# Designing a nanobody against PanZ, step by step

The target is a PanZ acetyltransferase (GNAT) domain-containing protein from Gammaproteobacteria.

Target sequence: MPVVAEIVSEPSAQDLIDLKKTYENQDDWLQKAVAGDDMVVAGRFNDRLVCAFVLRNEADHWVLEKLQVREITRRRGVARQTLNSALKTLGFERPISADLSNHPELTDLFTELGFEATNEKTYQWQP

Starting nanobody, numbered sequentially like the target: DVQLQASGGGSVQAGGSLRLSCVASQNIRPFFAMGWYRQVPGSQRERVALINGEITDYAGSVEGRFTISRDNAKNSIYLQMNNLKPEDSAVYYCRALSTNTYWGQGTQVTVSS

Predicted starting complex, target first:
Amino acid sequence: MPVVAEIVSEPSAQDLIDLKKTYENQDDWLQKAVAGDDMVVAGRFNDRLVCAFVLRNEADHWVLEKLQVREITRRRGVARQTLNSALKTLGFERPISADLSNHPELTDLFTELGFEATNEKTYQWQP
Amino acid sequence: DVQLQASGGGSVQAGGSLRLSCVASQNIRPFFAMGWYRQVPGSQRERVALINGEITDYAGSVEGRFTISRDNAKNSIYLQMNNLKPEDSAVYYCRALSTNTYWGQGTQVTVSS
Repeated sequence: MPVVAEIVSEPSAQDLIDLKKTYENQDDWLQKAVAGDDMVVAGRFNDRLVCAFVLRNEADHWVLEKLQVREITRRRGVARQTLNSALKTLGFERPISADLSNHPELTDLFTELGFEATNEKTYQWQP
Repeated sequence: DVQLQASGGGSVQAGGSLRLSCVASQNIRPFFAMGWYRQVPGSQRERVALINGEITDYAGSVEGRFTISRDNAKNSIYLQMNNLKPEDSAVYYCRALSTNTYWGQGTQVTVSS
């Protein structure tokens, strides 16, 4: 059963617990993000949230930040499945950019998902 | 296509109240955030209120006087505006956010002294 991405909107009590565990209770930024124009996307597996990331709203594109996989899941490919599901099913019509300068280990994953380098540090997915 | 229809504007004396409504043409559950903006001629739109799940946020100039609410069953959001002041006069717009941004057409609010 695959990980399916969803936009976090009216999360259940269990969803909130899962998100807090995903970010290891370092989630005070989450309230600030949802009080703005930023979008939280989460991956659901067996009715539990196992991965999340934030899309910061920059009017003409999204900036992907804070990609995190829930530690206890330890599933290979959870981040890939979450991102792939999001890109294929959520209907994005604007580009998504990511700064991978501090995460060079993720460049192969993002390239496989269809991101292309726009400069030495930034990758972008086009809808 | 998402269509947002704002209504409930009108003329009121200072100190009065109005309630704005915004009805979407489809289910609003996919919108992670919805809100109200206002604009006077010659100025940029300003955010007045935002609702995202259980989180609400207000411009300082309206906090304590305005209340945003969301009713998913009616595909609607509302703005209860109390203790209205002349500076609240503007065209009010609703906005919905998902992977895209959607705007309603405005509804005029006029507050006279």

Nothing here is measured: all structures and effects on binding are computed predictions.

## 1. Positions 55 and 97

Problem: The nanobody's Ile55, in CDR2, rests on the target's Gln31 and Val34, and Leu97, in CDR3, lies against the target's Asp37. What does Ile55Tyr + Leu97Lys do?

Solution: The pair ranks far below the starting design and is dropped. No reliable bound structure emerges, so we cannot tell whether the bulkier ring or the new charge is responsible.

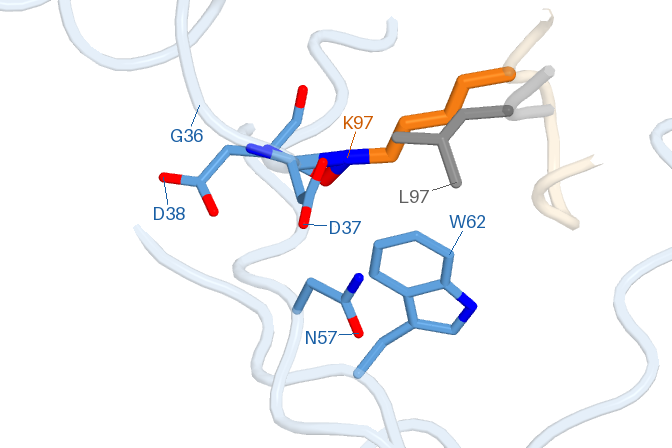
Leu97Lys near the target's Gly36, Asp37 and Asp38, with the old side chain gray, the new one orange and target residues blue. The close-ups each come from a single predicted structure, whose polar contacts are dashed; the text follows the consensus of the predictions, so the two can differ.

## 2. Position 54

Problem: Glu54, in CDR2, makes no lasting contact with the target. Does Glu54Gly matter?

Solution: Predicted affinity rises, making this the best design so far. Gly54 forms a backbone-to-backbone hydrogen bond with the target's Ser9, and the binder's Asn52 gains one to the backbone of Asp38, although CDR3 loses some packing. Glycine may let the loop settle closer, while also removing a negative charge near an acidic surface.

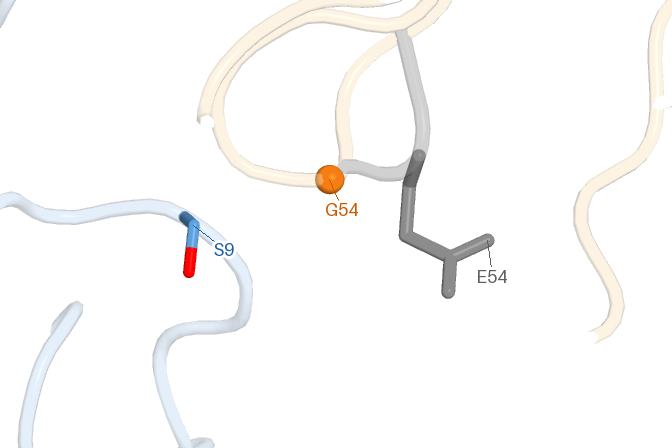
Glu54Gly beside the target's Ser9.

## 3. Positions 32 and 53

Problem: Phe32, in CDR1, sits against the target's Ile7, Ser9, Asp38 and Met39, while Gly53, in CDR2, only grazes Val8, Ser9 and Pro11. How does Phe32Tyr + Gly53Leu fare?

Solution: It is computed to be strongly favorable, and both mutations carry forward. Tyr32 keeps the ring's contacts and adds packing and a backbone hydrogen bond at the target's Asp37. Leu53 nestles against the target's Val8, Ser9, Pro11, Val34 and Val40, apparently filling a largely hydrophobic space that glycine leaves empty. Either or both could drive the gain.

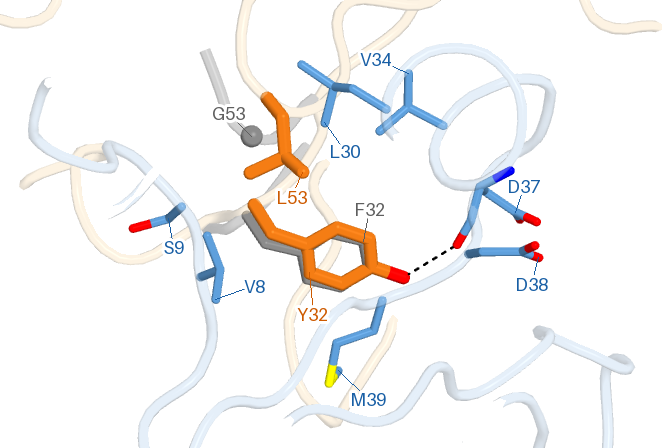
Phe32Tyr + Gly53Leu among the target's Val8, Ser9, Val34, Asp37 and Met39.

## 4. Positions 32 and 57

Problem: Tyr32 now bridges the target's Ile7, Ser9 and Asp37 to Met39, while the binder's Asp57, in CDR2, brushes Ala35. What follows from Tyr32Arg + Asp57Glu?

Solution: The design ranks much lower and is set aside. Its binding arrangement is too uncertain to interpret. Arginine might seem suited to the target's aspartates, but it may be a poor substitute for a flat ring against Ile7 and Met39.

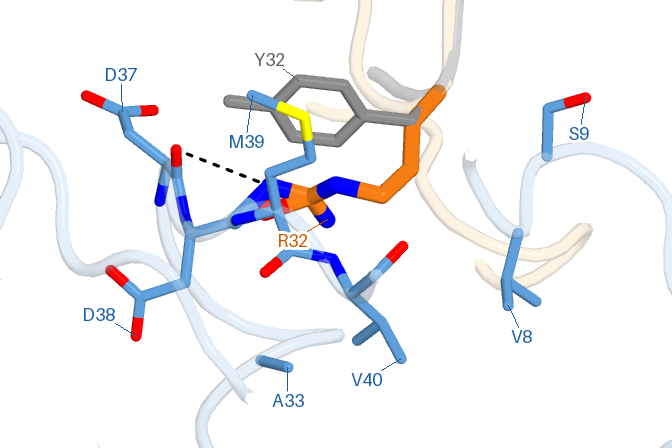
Tyr32Arg near the target's Ser9, Asp37, Asp38 and Met39.

## 5. Positions 30 and 98

Problem: Pro30, in CDR1, skims the target's Ser9, and Ser98, in CDR3, lightly meets Ile7, Met39 and Trp62. What is the effect of Pro30Glu + Ser98Gly?

Solution: The mutations are predicted to weaken binding and are not kept. Glu30 finds no stable partner, and Gly98 remains peripheral. Elsewhere, the binder's Leu50 and Asn52 lose contacts with the target's Gly36, and Tyr32 stops packing against Asp37. Looser loops or the added negative charge could be responsible.

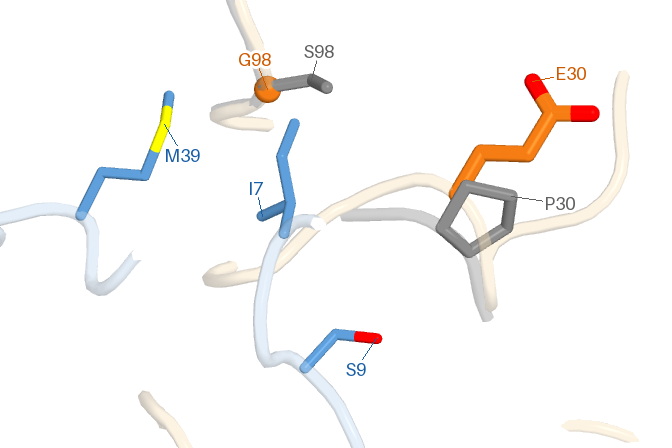
Pro30Glu + Ser98Gly with the target's Ile7, Ser9 and Met39.

## 6. Positions 32 and 57

Problem: Tyr32 hydrogen-bonds to the target's Asp37 backbone and covers its neighbors, while Asp57 sits at the edge of Ala35. How does Tyr32Ile + Asp57Glu compare?

Solution: Predicted affinity falls sharply, so the step 3 design stays. Ile32 reaches only the target's Ser9 and Met39. Glu57 gains a hydrogen bond to the target's Gly36 backbone, and Leu97 meets Trp62, but these seem not to offset the loss of the ring.

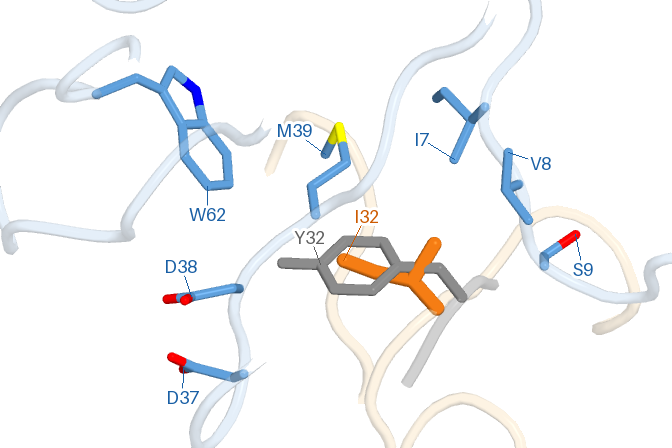
Tyr32Ile with the target's Ile7, Ser9, Asp37 and Met39.

## 7. Position 30

Problem: The binder's Pro30 has only a glancing contact with the target's Ser9. What does Pro30Val do?

Solution: The ranking is essentially unchanged, and proline stays. Val30 has no consistent target contact, which suggests that this position contributes little directly.

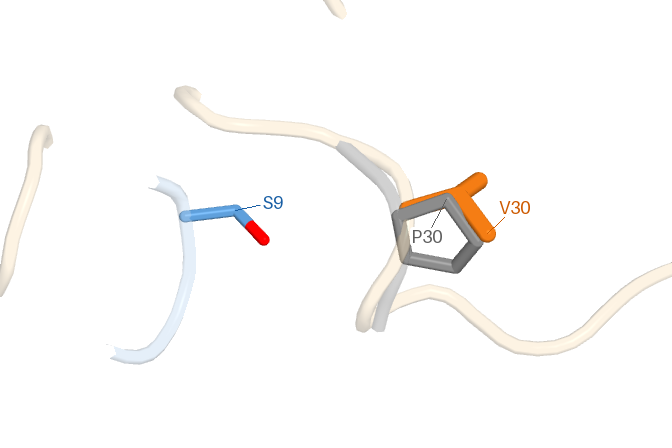
Pro30Val near the target's Ser9.

## 8. Position 52

Problem: Asn52, in CDR2, leans on the target's Val34 and hydrogen-bonds to the backbones of Gly36 and Asp38. What happens with Asn52Tyr?

Solution: This mutation is expected to hurt badly and is discarded. Tyr52 still touches Val34 but trades those hydrogen bonds for one to the target's Ala33 backbone. The binder's Tyr32 also shifts, leaving Ser9 and Asp37 for Val8, Val40 and the Asp38 backbone. The new ring probably cannot serve the same backbone groups, and it appears to disturb its neighbor.

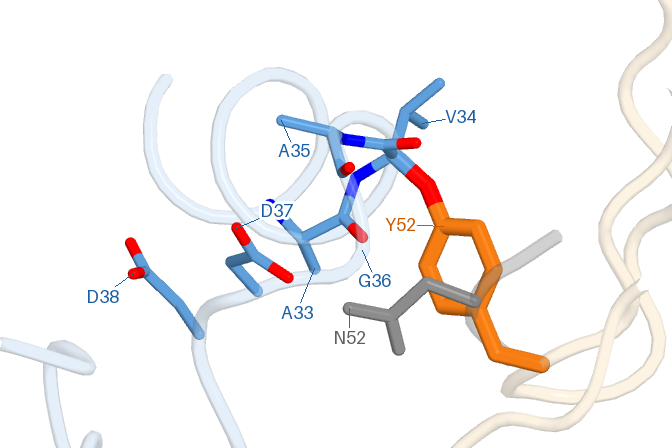
Asn52Tyr beside the target's Ala33 to Asp38.

## 9. Positions 32 and 57

Problem: Tyr32 spans the target's Ile7, Ser9 and Asp37 to Met39, and Asp57 just reaches Ala35. Where does Tyr32Ile + Asp57Ser rank?

Solution: It ranks far below the best design so far, which stands. Ile32 contacts the target's Ile7, Ser9 and Met39 but neither aspartate, while Ser57 remains marginal. A similar result with two different partners at position 57 points toward isoleucine as the likely cause.

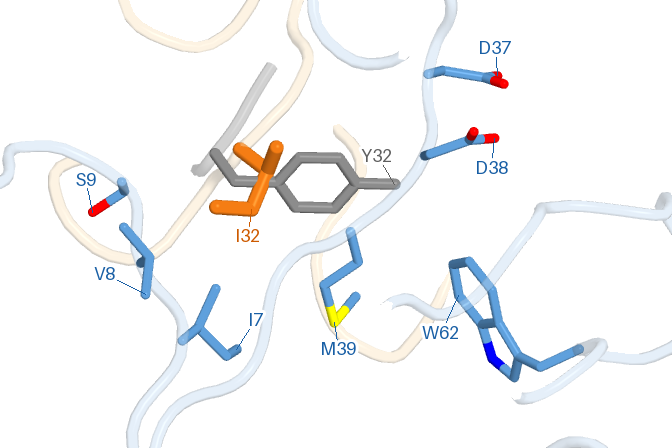
Tyr32Ile near the target's Ile7, Ser9, Asp38 and Met39.

## 10. Positions 31 and 32

Problem: In CDR1, Phe31 grazes the target's Ser9, while Tyr32 packs broadly and bonds to the Asp37 backbone. What comes of Phe31Arg + Tyr32Phe?

Solution: The combination is computed to be highly unfavorable and goes no further. Arg31 makes a backbone hydrogen bond with Ser9, but Phe32 retains only a faint contact there. The binder's Arg29 and Asn72 lose their hydrogen bonds to Ser9 and Glu10. Since phenylalanine packs well in earlier designs, this looks like a displaced loop, beyond just a missing hydroxyl.

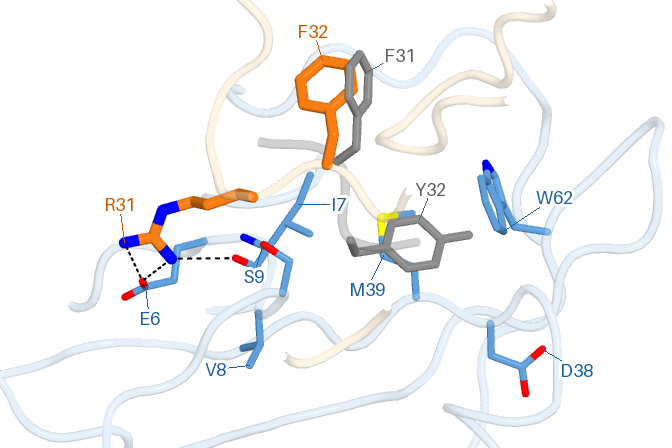
Phe31Arg + Tyr32Phe with the target's Ile7, Ser9, Asp38 and Met39.

## 11. Positions 55 and 99

Problem: Ile55 lies on the target's Leu30 and Val34. Thr99, in CDR3, fits against Leu90, Gly91 and Phe92 and hydrogen-bonds to the Gly91 backbone. What does Ile55Met + Thr99His change?

Solution: Predicted affinity drops steeply, and neither mutation is kept. Met55 preserves isoleucine's contacts, whereas His99 loses Leu90 and the hydrogen bond. The binder's Leu50 also leaves Gly36. Threonine's compact, polar side chain may suit its target loop better, though methionine could share the blame.

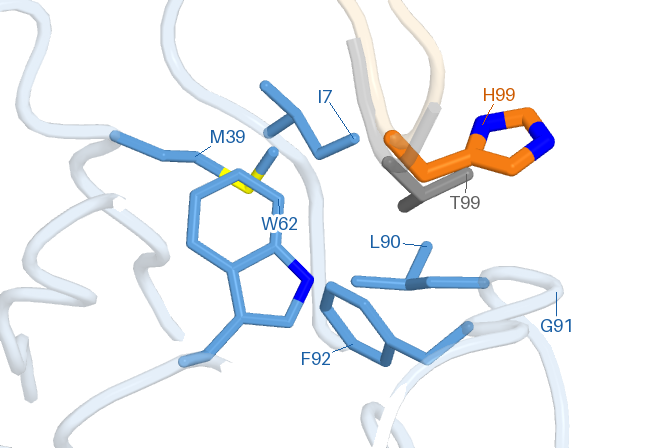
Thr99His beside the target's Leu90, Gly91 and Phe92.

## 12. Positions 55 and 100

Problem: Ile55 covers the target's Leu30 and Val34, and Asn100, in CDR3, hydrogen-bonds to Glu93. How does Ile55Leu + Asn100Arg perform?

Solution: It ranks about level, so the step 3 design remains. Leu55 keeps only Val34, and Arg100 rests against Glu93 without a salt bridge. The framework's Arg47 and Arg70 gain salt bridges to the target's Asp37 and Glu10, so gains and losses may cancel.

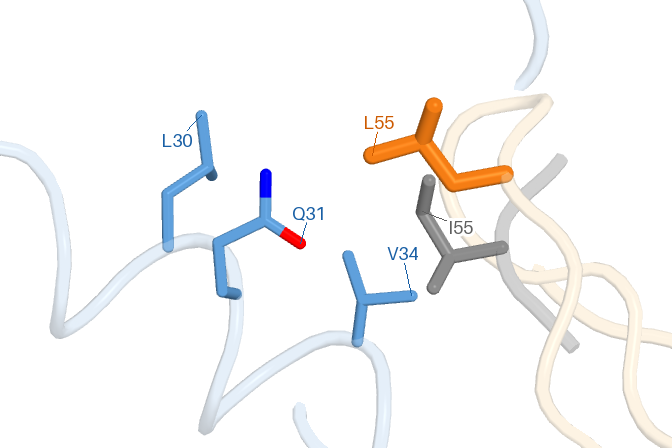
Ile55Leu with the target's Leu30, Gln31 and Val34.

## 13. Position 32

Problem: Tyr32 lies among the target's Ile7, Ser9, Asp37, Asp38 and Met39. What does Tyr32Asp do by itself?

Solution: It is predicted to weaken binding greatly and is rejected. No dependable complex emerges. Aspartate likely costs twice, removing the ring and placing a negative charge beside the target's aspartates.

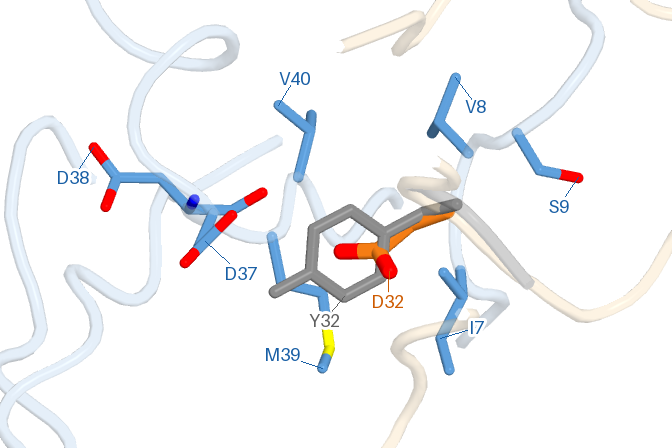
Tyr32Asp near the target's Ile7, Asp37, Asp38 and Met39.

## 14. Positions 52 and 57

Problem: Asn52 contacts the target's Val34 and bonds to the Gly36 and Asp38 backbones, while Asp57 skims Ala35. What is the result of Asn52His + Asp57Ser?

Solution: The pair is expected to help and becomes the best design so far. His52 keeps asparagine's contacts, adds a hydrogen bond to the target's Ala33 backbone, and packs against Ala33 and Asp37. Ser57 has no persistent contact. The binder's Gly54 regains its bond to Ser9 and Arg70 pairs with Glu10, though Leu53 leaves Val34. Histidine's compact polar ring plausibly fits well, but shedding aspartate's charge may also contribute.

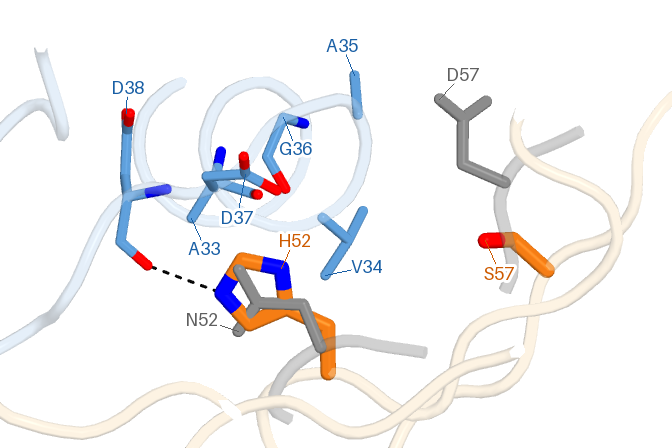
Asn52His + Asp57Ser with the target's Ala33 to Asp38.

## 15. Positions 32 and 57

Problem: Tyr32 still touches the target's Ile7, Ser9 and Asp37 to Met39, while Ser57 has no regular partner. How does Tyr32Asp + Ser57Pro fare?

Solution: It ranks much lower, leaving the step 14 design in place. The complex cannot be modelled with confidence. Tyr32Asp alone does the same in step 13, so this says little about proline.

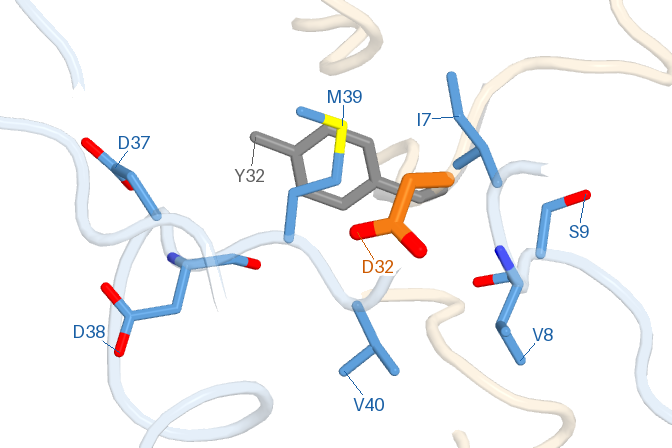
Tyr32Asp with the target's Ser9, Asp37, Asp38 and Met39.

## 16. Positions 30 and 53

Problem: Pro30 brushes the target's Ile7 and Ser9, and Leu53 sits against Val8 and Val40. What follows from Pro30Arg + Leu53Gly?

Solution: The change is computed to be very unfavorable and is dropped. Arg30 holds no contact, and Gly53 merely grazes Ser9 and Pro11. The binder's Gly54 loses its bond to Ser9, and Ile55 leaves the target's Leu30. Emptying leucine's hydrophobic niche is the likelier cause, although arginine is not tested alone.

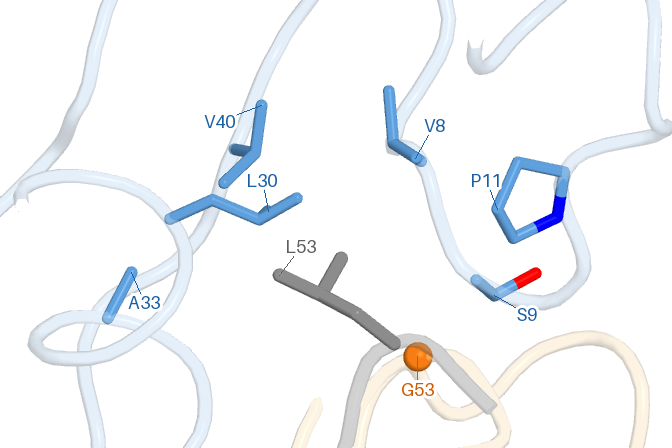
Leu53Gly among the target's Val8, Ser9, Pro11 and Val40.

## 17. Positions 32 and 52

Problem: Tyr32 bonds to the target's Asp37 backbone, and His52 to the backbones of Ala33, Gly36 and Asp38. What does Tyr32Phe + His52Arg do?

Solution: Predicted affinity falls, and the pair is not adopted. Phe32 keeps the packing but lacks the hydrogen bond. Arg52 keeps histidine's hydrogen bonds but no longer rests on Asp37, and the binder's Gly54 and Ile55 lose Ser9 and Leu30. Retaining most contacts may explain why the decline is not steeper.

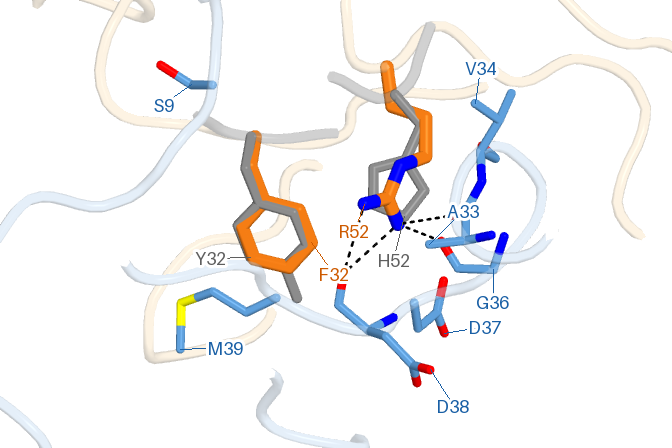
Tyr32Phe + His52Arg with the target's Ser9, Ala33 and Gly36 to Met39.

## What this target wants

The best design overall comes from step 14. It carries Phe32Tyr + Asn52His + Gly53Leu + Glu54Gly + Asp57Ser and ranks far above the start, with a confidently predicted interface.

Final sequence: DVQLQASGGGSVQAGGSLRLSCVASQNIRPFYAMGWYRQVPGSQRERVALIHLGITSYAGSVEGRFTISRDNAKNSIYLQMNNLKPEDSAVYYCRALSTNTYWGQGTQVTVSS

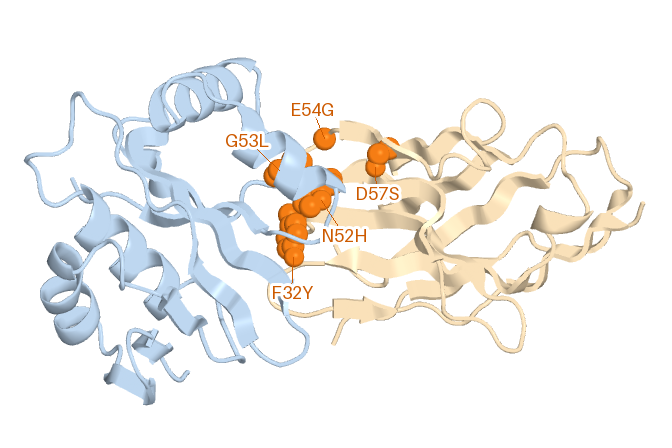
The final complex, with the target pale blue, the nanobody pale orange and side chains that differ from the start as orange spheres.

The predictions favor tyrosine at binder position 32, packing on the target's Ile7 and Met39 while bonding to the Asp37 backbone. In CDR2, they favor a compact hydrogen-bond donor such as His52 facing the target's backbone from Ala33 to Asp38, hydrophobic Leu53 against Val8 and Val40, Gly54 beside Ser9, and an aliphatic residue at 55 over Val34.

Around this core, the binder's Arg70 and Arg95 pair with the target's Glu10 and Asp37, Thr99 rests on Gly91 and Phe92, and Asn100 bonds to Glu93. Binder position 30 tolerates valine, and 57 needs no direct contact.

The predictions argue against aspartate at 32 and tyrosine at 52. From paired mutations, they also caution against isoleucine or arginine at 32, glycine at 53 and histidine at 99. Although the site is acidic, no design that adds a positive side chain such as lysine or arginine ranks higher, so close packing and backbone hydrogen bonds appear to be the better guide.